Side-chain replacements in a minibinder against a Hyphomicrobiaceae DUF3833 domain-containing protein

Target: MPQDFNPVSAPEPFEITTFLLGRTRAWGVFEDRFGKLRRRFTVILHGHWKDDVFCLDETFKFDTGDVEVRKWLVRPSGDGRFVATCDDCVGELRGSTEPNVLRMRYKFRLDLGTTVLVVDFDDRIYRMGQHTAVNRATMRKYGVRLGELSLFFSKVPAAMEDIDPEGFADLVLDPAAKIQNCNVSI

Starting binder (68 residues): GKIEVELTEEELEQLEELLDALREENGPNREPFLELLMFYAIYILGYPVEEAEAAAESLLRVYEKRKA

The two are predicted to dock like this:
């Protein structure tokens, strides 16, 4: 066989609507452009069909104690493509599927108090096993990389959903995430 | 109110690197600088949202002095 031969037939596409159907849990970090850990978080995801729309509910818990909820409406268009919307997203998330890779681009609103910063996300999710995946996302604005997210996804087995309906291990809060070297007295 | 941000030497170098990259990509327009500095103040330096604008103005003044 030639060195570049790929004997694996093209596997079934990594479908967001298949992998995220039911309950999924994720653990994630945000690192700034300088590689420093700034946030840790967990996510509980619940995906279900409502007619021809795939509804994906996400609950984020951050090490700051903050909780955020996002509700995506996902519409597959065939050929491995899909679009999605949510309240925090400007316009549509545009997504596509390749073997074992899910790629997404979208604009996301960050609340800065007196204004909103719309950042660009370039996300990739890699299927690792039947029930696991790794996500890397790059955050940019004005062409400048602001930081990166890394997440690990694990499906919640159906047998466990009734025992722990929220599916959480407690996130260890980090009060030091408030940046101890900032000028906090004026 | 007015906030004066104190940065370590490492943080000052990082701030300069961030804003130099912004200037290279987008030119000298002030609004993108203030927006990214508000992001920096909130998500990297940990300022509360209500202080972010004042912190961003302080950070911008620090950057401008270094470029003068």
């Amino acid at each position: 066989m030639p060195q570049d031969f790929n004997p694996v037939s093209a596997p079934e596409p990594f479908e967001i609507t298949t992998f995220l159907l039911g309950r999924t849990r994720a653990w994630g970090v945000f690192e700034d452009r300088f590689g420093k850990l700034r946030r840790r978080f967990t996510v509980i995801l619940h995906g279900h069909w409502k007619d021809d729309v795939f509804c994906l509910d996400e609950t984020f818990k951050f090490d700051t104690g903050d909780v955020e909820v996002r509700k995506w409406l996902v519409r597959p268009s065939g050929d491995g493509r899909f679009v999605a919307t949510c309240d925090d997203c400007v316009g549509e998330l545009r997504g596509s599927t390749e073997p074992n890779v899910l790629r997404m681009r979208y604009k996301f609103r960050l609340d800065l108090g007196t204004t909103v910063l719309v950042v660009d996300f370039d996300d990739r999710i890699y299927r690792m096993g039947q029930h696991t995946a790794v996500n890397r996302a790059t955050m940019r604005k004005y062409g400048v990389r602001l930081g990166e997210l890394s997440l690990f996804f694990s499906k919640v087995p159906a047998a466990m959903e009734d025992i722990d309906p929220e599916g959480f291990a407690d996130l260890v809060l980090d009060p030091a995430a408030k940046i101890q070297n900032c000028n906090v007295s004026i | 109110g007015k906030i004066e941000v104190e940065l370590t030497e490492e943080e000052l170098e990082q701030l300069e690197e961030l804003l130099d990259a912004l200037r290279e990509e987008n030119g000298p327009n002030r609004e993108p600088f203030l927006e990214l500095l508000m992001f920096y103040a909130i998500y990297i330096l940990g300022y509360p949202v209500e202080e972010a604008e004042a912190a961003a103005e302080s950070l911008l003044r620090v950057y401008e002095k270094r470029k003068a």

The site lay on target strands and loops, combining hydrophobic L110, L112, L117, M139, V144 and L146 with aromatic F34 and Y142 and charged D32, R33 and R38. The binder faced it mainly with helices 1 and 2. All structures and binding changes here were computed by modelling the interface, not measured. Each variant was built on, and compared with, the best design so far, called the incumbent.

1. E25F/I44M. Binder E25, in helix 1, lay against target V144, while I44, in helix 2, contacted target D32 and R38. Predicted affinity declined from the starting design. F25 met target G143 instead, and M44 kept the old contacts, including a backbone hydrogen bond to R38. Neither greasy replacement seemed to find new hydrophobic surface.

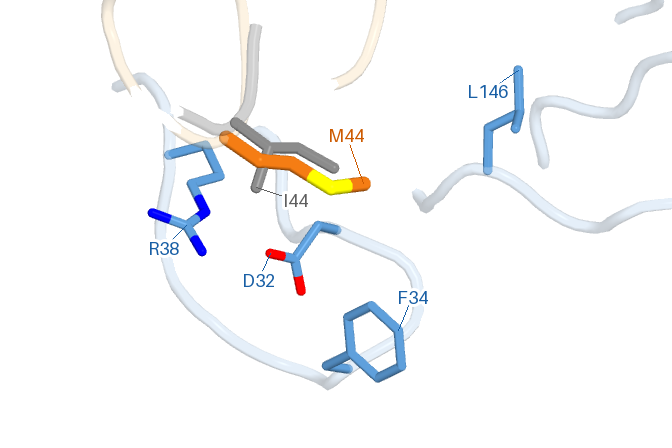
Binder I44M near target D32, F34, R38 and L146, with the old side chain gray, the new one orange and target residues blue. Here and below, any dashes link polar atoms that lie close in one sampled model; the discussion ignores those that don't recur across predictions.

2. Q14F/M38H. Binder Q14, in helix 1, touched target F34, and M38, in helix 2, rested on target L112 and T115. The pair was expected to weaken binding greatly. F14 added contacts with target D32 and R33, but H38 lost T115. A polar ring may have been a poor substitute for flexible methionine beside a leucine, though the two effects were not separated.

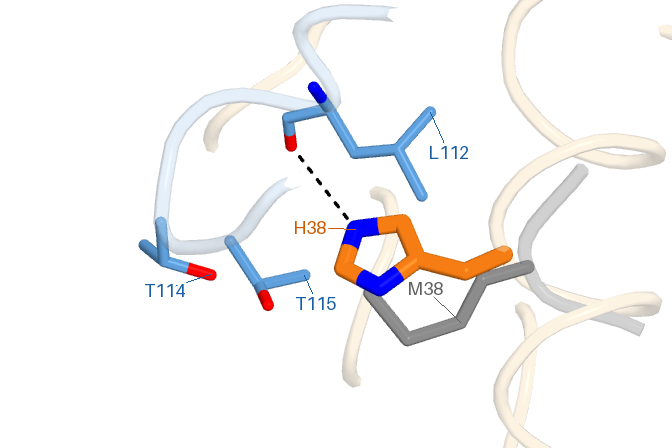
Binder M38H beside target L112, T114 and T115.

3. Q14N/F39M. Binder Q14 touched target F34, while F39, in helix 2, sat among target L110, L117, M139 and L146. With these replacements, modelled binding appeared diminished. N14 still reached F34, but M39 held only L117 and L146. The slimmer side chain probably underfilled this hydrophobic pocket.

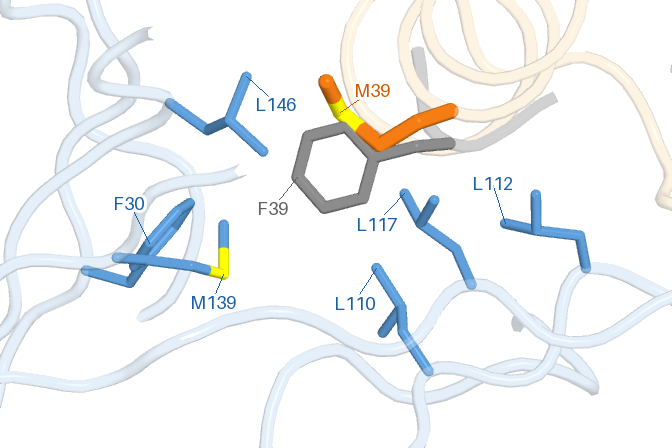
Binder F39M among target F30, L110, L112, L117, M139 and L146.

4. Consider L22A/I44T. Binder L22, in helix 1, lay on target Y142 and V144, and I44 against target D32 and R38. Predicted affinity rose, and this became the incumbent. A22 only grazed V144, while T44 kept the backbone bond to R38 and hydrogen-bonded to D32. Binder F39 also reached target F30. A hydroxyl plausibly suited the aspartate better than isoleucine had, although less bulk at 22 may also have helped.

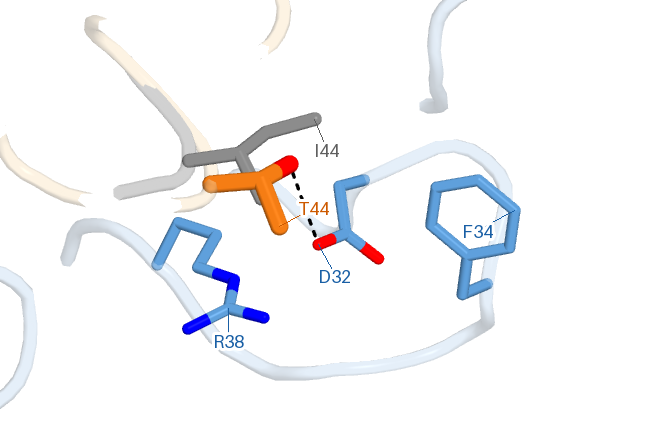
Binder I44T beside target D32, F34 and R38.

5. L18I/F39Y/E51F. Binder L18, in helix 1, skimmed target R33, F34 and V144, F39 occupied its pocket, and E51, in helix 3, had no lasting contact. The bottom line was essentially unchanged predicted binding, so the incumbent stayed. I18 settled on target F34, Y39 lost target F30 and L117, and F51 made no stable contact. Small gains and losses may have cancelled.

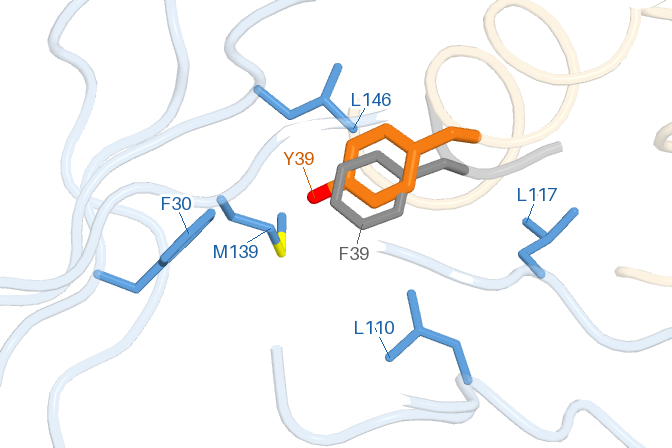
Binder F39Y among target F30, L110, L117, M139 and L146.

6. E35M/F39L/I42R. In binder helix 2, E35 touched target L117 and hydrogen-bonded to Y142, F39 filled the pocket, and I42 leaned on target L112. Computed affinity fell below the incumbent's. M35 added target T115 but lost the hydrogen bond, L39 retained only L117 and L146, and R42 scarcely reached L112. An underfilled pocket and a charge beside leucine were both plausible costs.

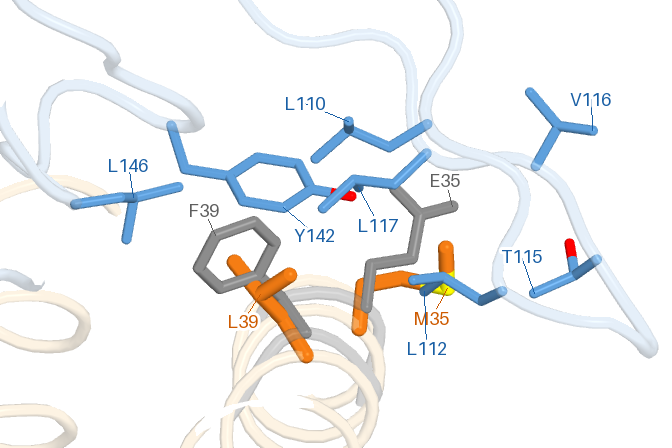
Binder F39L and E35M with target L110, L112, T115, V116, L117, Y142 and L146.

7. A22I/I42L. Binder A22 grazed target V144, and I42 rested on target L112. These replacements were expected to leave binding about as it was, and were not kept. Both new residues repeated the old contacts. Position 42 apparently accepted a similar aliphatic group, while extra bulk at 22 found nothing more to grip.

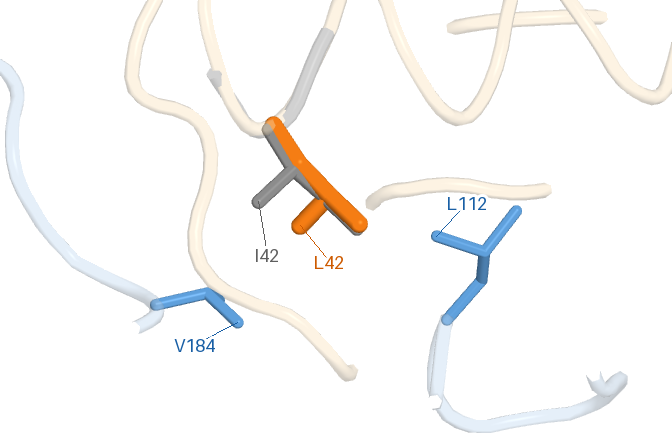
Binder I42L beside target L112 and V184.

8. Y40W/L45H. In binder helix 2, Y40 lay against target F34, and L45 had no persistent partner. In this variant, predicted binding appeared weaker. W40 only brushed F34, H45 only brushed target R38, and binder T44 lost its hydrogen bond to target D32. The larger indole may have fitted poorly and disturbed the neighbouring contacts.

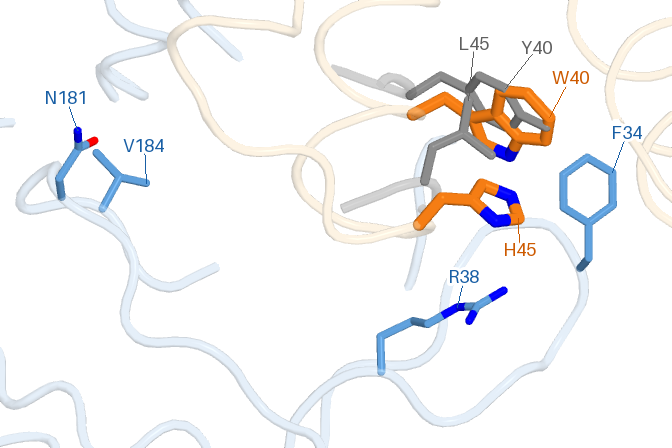
Binder L45H and Y40W with target F34, R38, N181 and V184.

9. Take L36Y/M38L. In binder helix 2, L36 touched target K141, Y142 and V144, while M38 touched target L112 and T115. Predicted affinity was sharply lowered. Both positions kept their partners, and Y36 even hydrogen-bonded to the K141 backbone, though binder N26 stopped resting against target Y142. The contacts did not explain so large a drop.

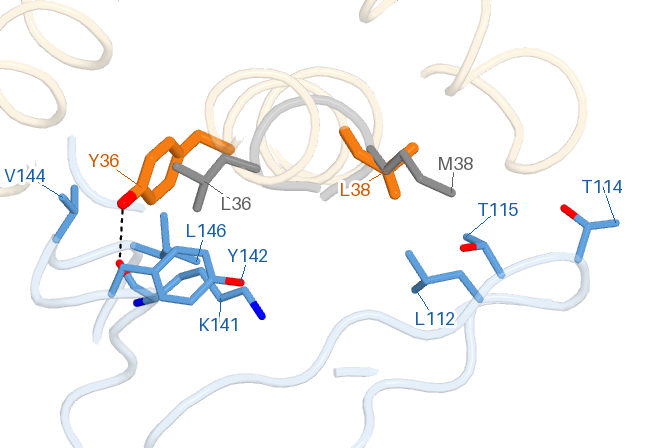
Binder L36Y and M38L with target L112, T114, T115, K141, Y142, V144 and L146.

10. E17Y/E53G. Binder E17, in helix 1, formed a salt bridge with target R33, and E53, in helix 3, hydrogen-bonded to target T114. The result was much poorer predicted binding. Y17 merely skimmed target R33 and F34, and G53 had no lasting contact. Losing both polar links probably hurt, and glycine may also have destabilized the helix.

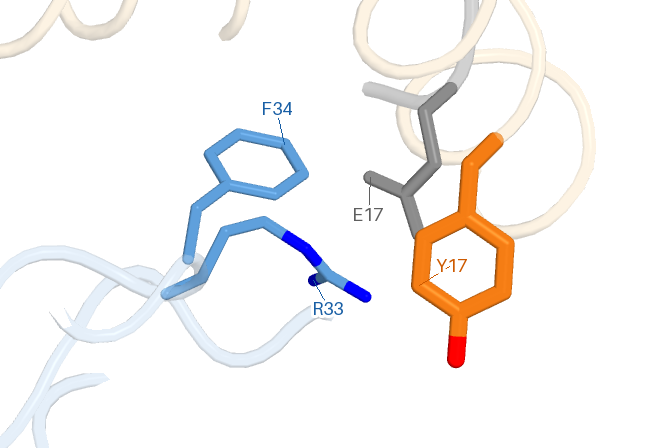
Binder E17Y beside target R33 and F34.

11. I42M/L45I. Binder I42 leaned on target L112, while L45 had no regular contact. Modelled affinity declined from the incumbent. M42 kept L112 and added target V184, and I45 remained unengaged. Elsewhere, binder N26 and L36 lost packing against target Y142, and T44 lost its bond to target D32. Those losses may have outweighed the longer reach.

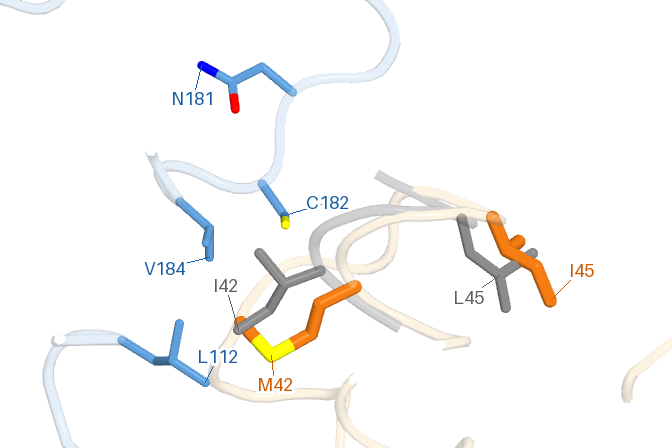
Binder I42M and L45I near target L112, N181, C182 and V184.

12. I3Y/A21E/P32Y. Binder I3, in a loop, had no stable contact, A21, in helix 1, grazed target R33 and V144, and P32, in helix 2, touched target Y142. Binding was expected to stay about level, so the incumbent remained. Y3 stayed unengaged and Y32 kept Y142. E21 met V144 and formed a salt bridge with R33 while binder E17 lost its own, which suggested that one glutamate simply stood in for another.

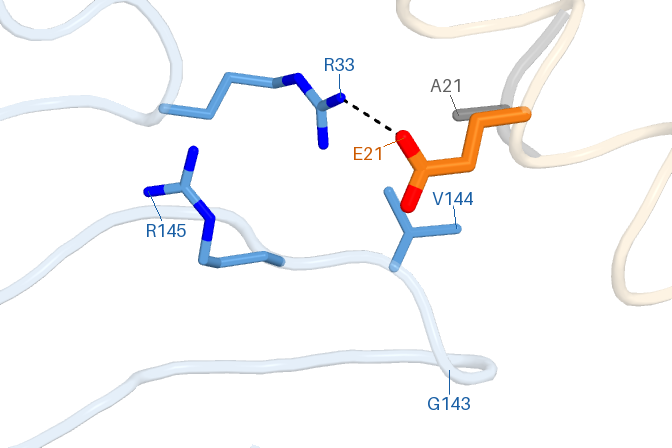
Binder A21E near target R33, G143, V144 and R145.

13. F39Y/L45Y. Binder F39 contacted target F30, L110, L117, M139 and L146, and L45 had no settled partner. With the two tyrosines, computed binding appeared diminished. Y39 lost F30, Y45 found no steady partner, and binder M38 lost target T115. Since F39Y had also been in the neutral variant 5, tyrosine seemed at best tolerated in the pocket, and the decline could not be pinned on it alone.

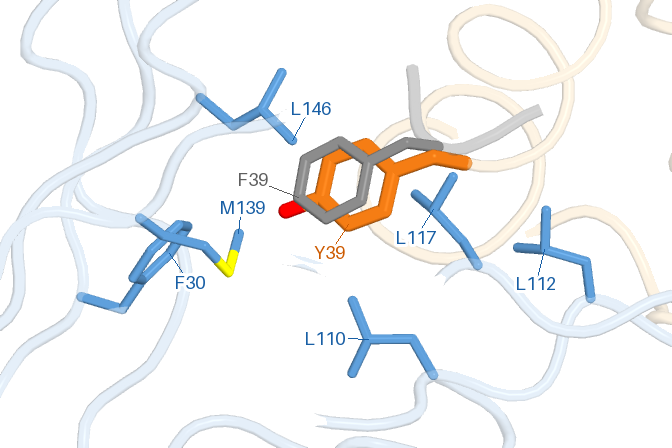
Binder F39Y with target F30, L110, L112, L117, M139 and L146.

14. Consider Q14Y/L34K/V49I. Binder Q14 touched target F34, binder L34, in helix 2, had no lasting contact, and V49, in helix 3, met target L112 and G113. Predicted affinity was raised, making this the incumbent. The binder shifted on the site: Y14 lay against target R33 and F34, K34 grazed target T114, and I49 kept L112. Binder E10 and E11 also reached F34, while N26 lost its bond to the target Y142 backbone. Fuller coverage of F34 may have helped, but no replacement was tested alone.

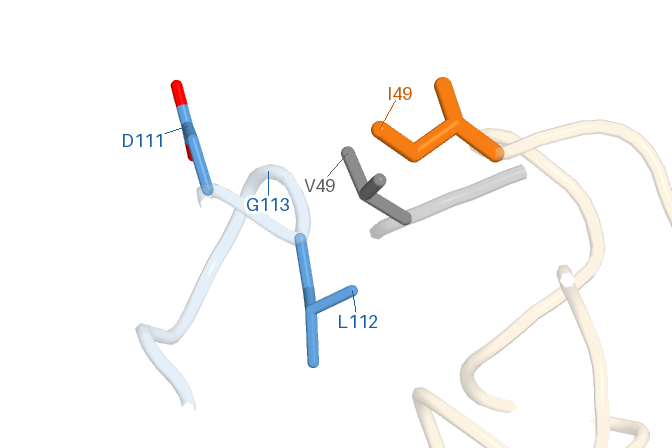
Binder V49I beside target D111, L112 and G113.

15. A21H/I42V/L45M. Binder A21 skimmed target Y142 and V144, I42 rested on target L112, and L45 brushed target R38. Predicted binding came out about the same, so these were not kept. H21 sat more firmly on Y142 and V144, the shorter V42 lost L112, and M45 still only brushed R38. The gain at 21 may have offset the loss at 42.

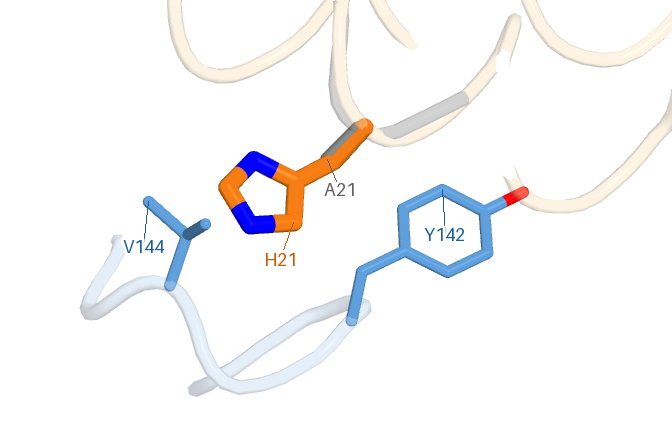
Binder A21H beside target Y142 and V144, with the old binder laid onto the new pose.

The best design overall was variant 14, carrying Q14Y/L22A/L34K/I44T/V49I. It was predicted to bind better than the start, with a confidently modelled interface.

Final binder: GKIEVELTEEELEYLEELLDAAREENGPNREPFKELLMFYAIYTLGYPIEEAEAAAESLLRVYEKRKA

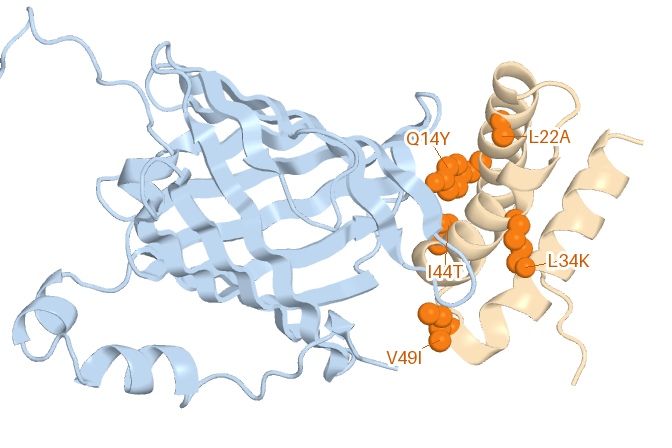
The final complex, with the target pale blue, the binder pale orange and side chains that differ from the start as orange spheres.

The predictions favored an interface centred on binder helix 2, with the caveat that replacements were always judged in groups. They favored phenylalanine at binder 39, filling the pocket of target L110, L117, M139 and L146. Around target L112, they favored methionine at binder 38 and mid-sized aliphatic residues at 42 and 49. Binder L36 and a small residue at 22 suited the region of target Y142, and tyrosine at 14 suited target R33 and F34.

On the polar side, the predictions favored a glutamate within reach of target R33, binder E53 bonding to target T114, and binder T44 with its backbone bond to target R38. The bond from T44 to target D32 was absent in the final model, so it did not look essential.

The replacements to avoid, as far as the predictions went, were smaller non-aromatic residues at binder 39, arginine or methionine at 42, tryptophan at 40 and, above all, those in the steepest declines: changing M38, putting tyrosine at 36, or removing E17 and E53 together.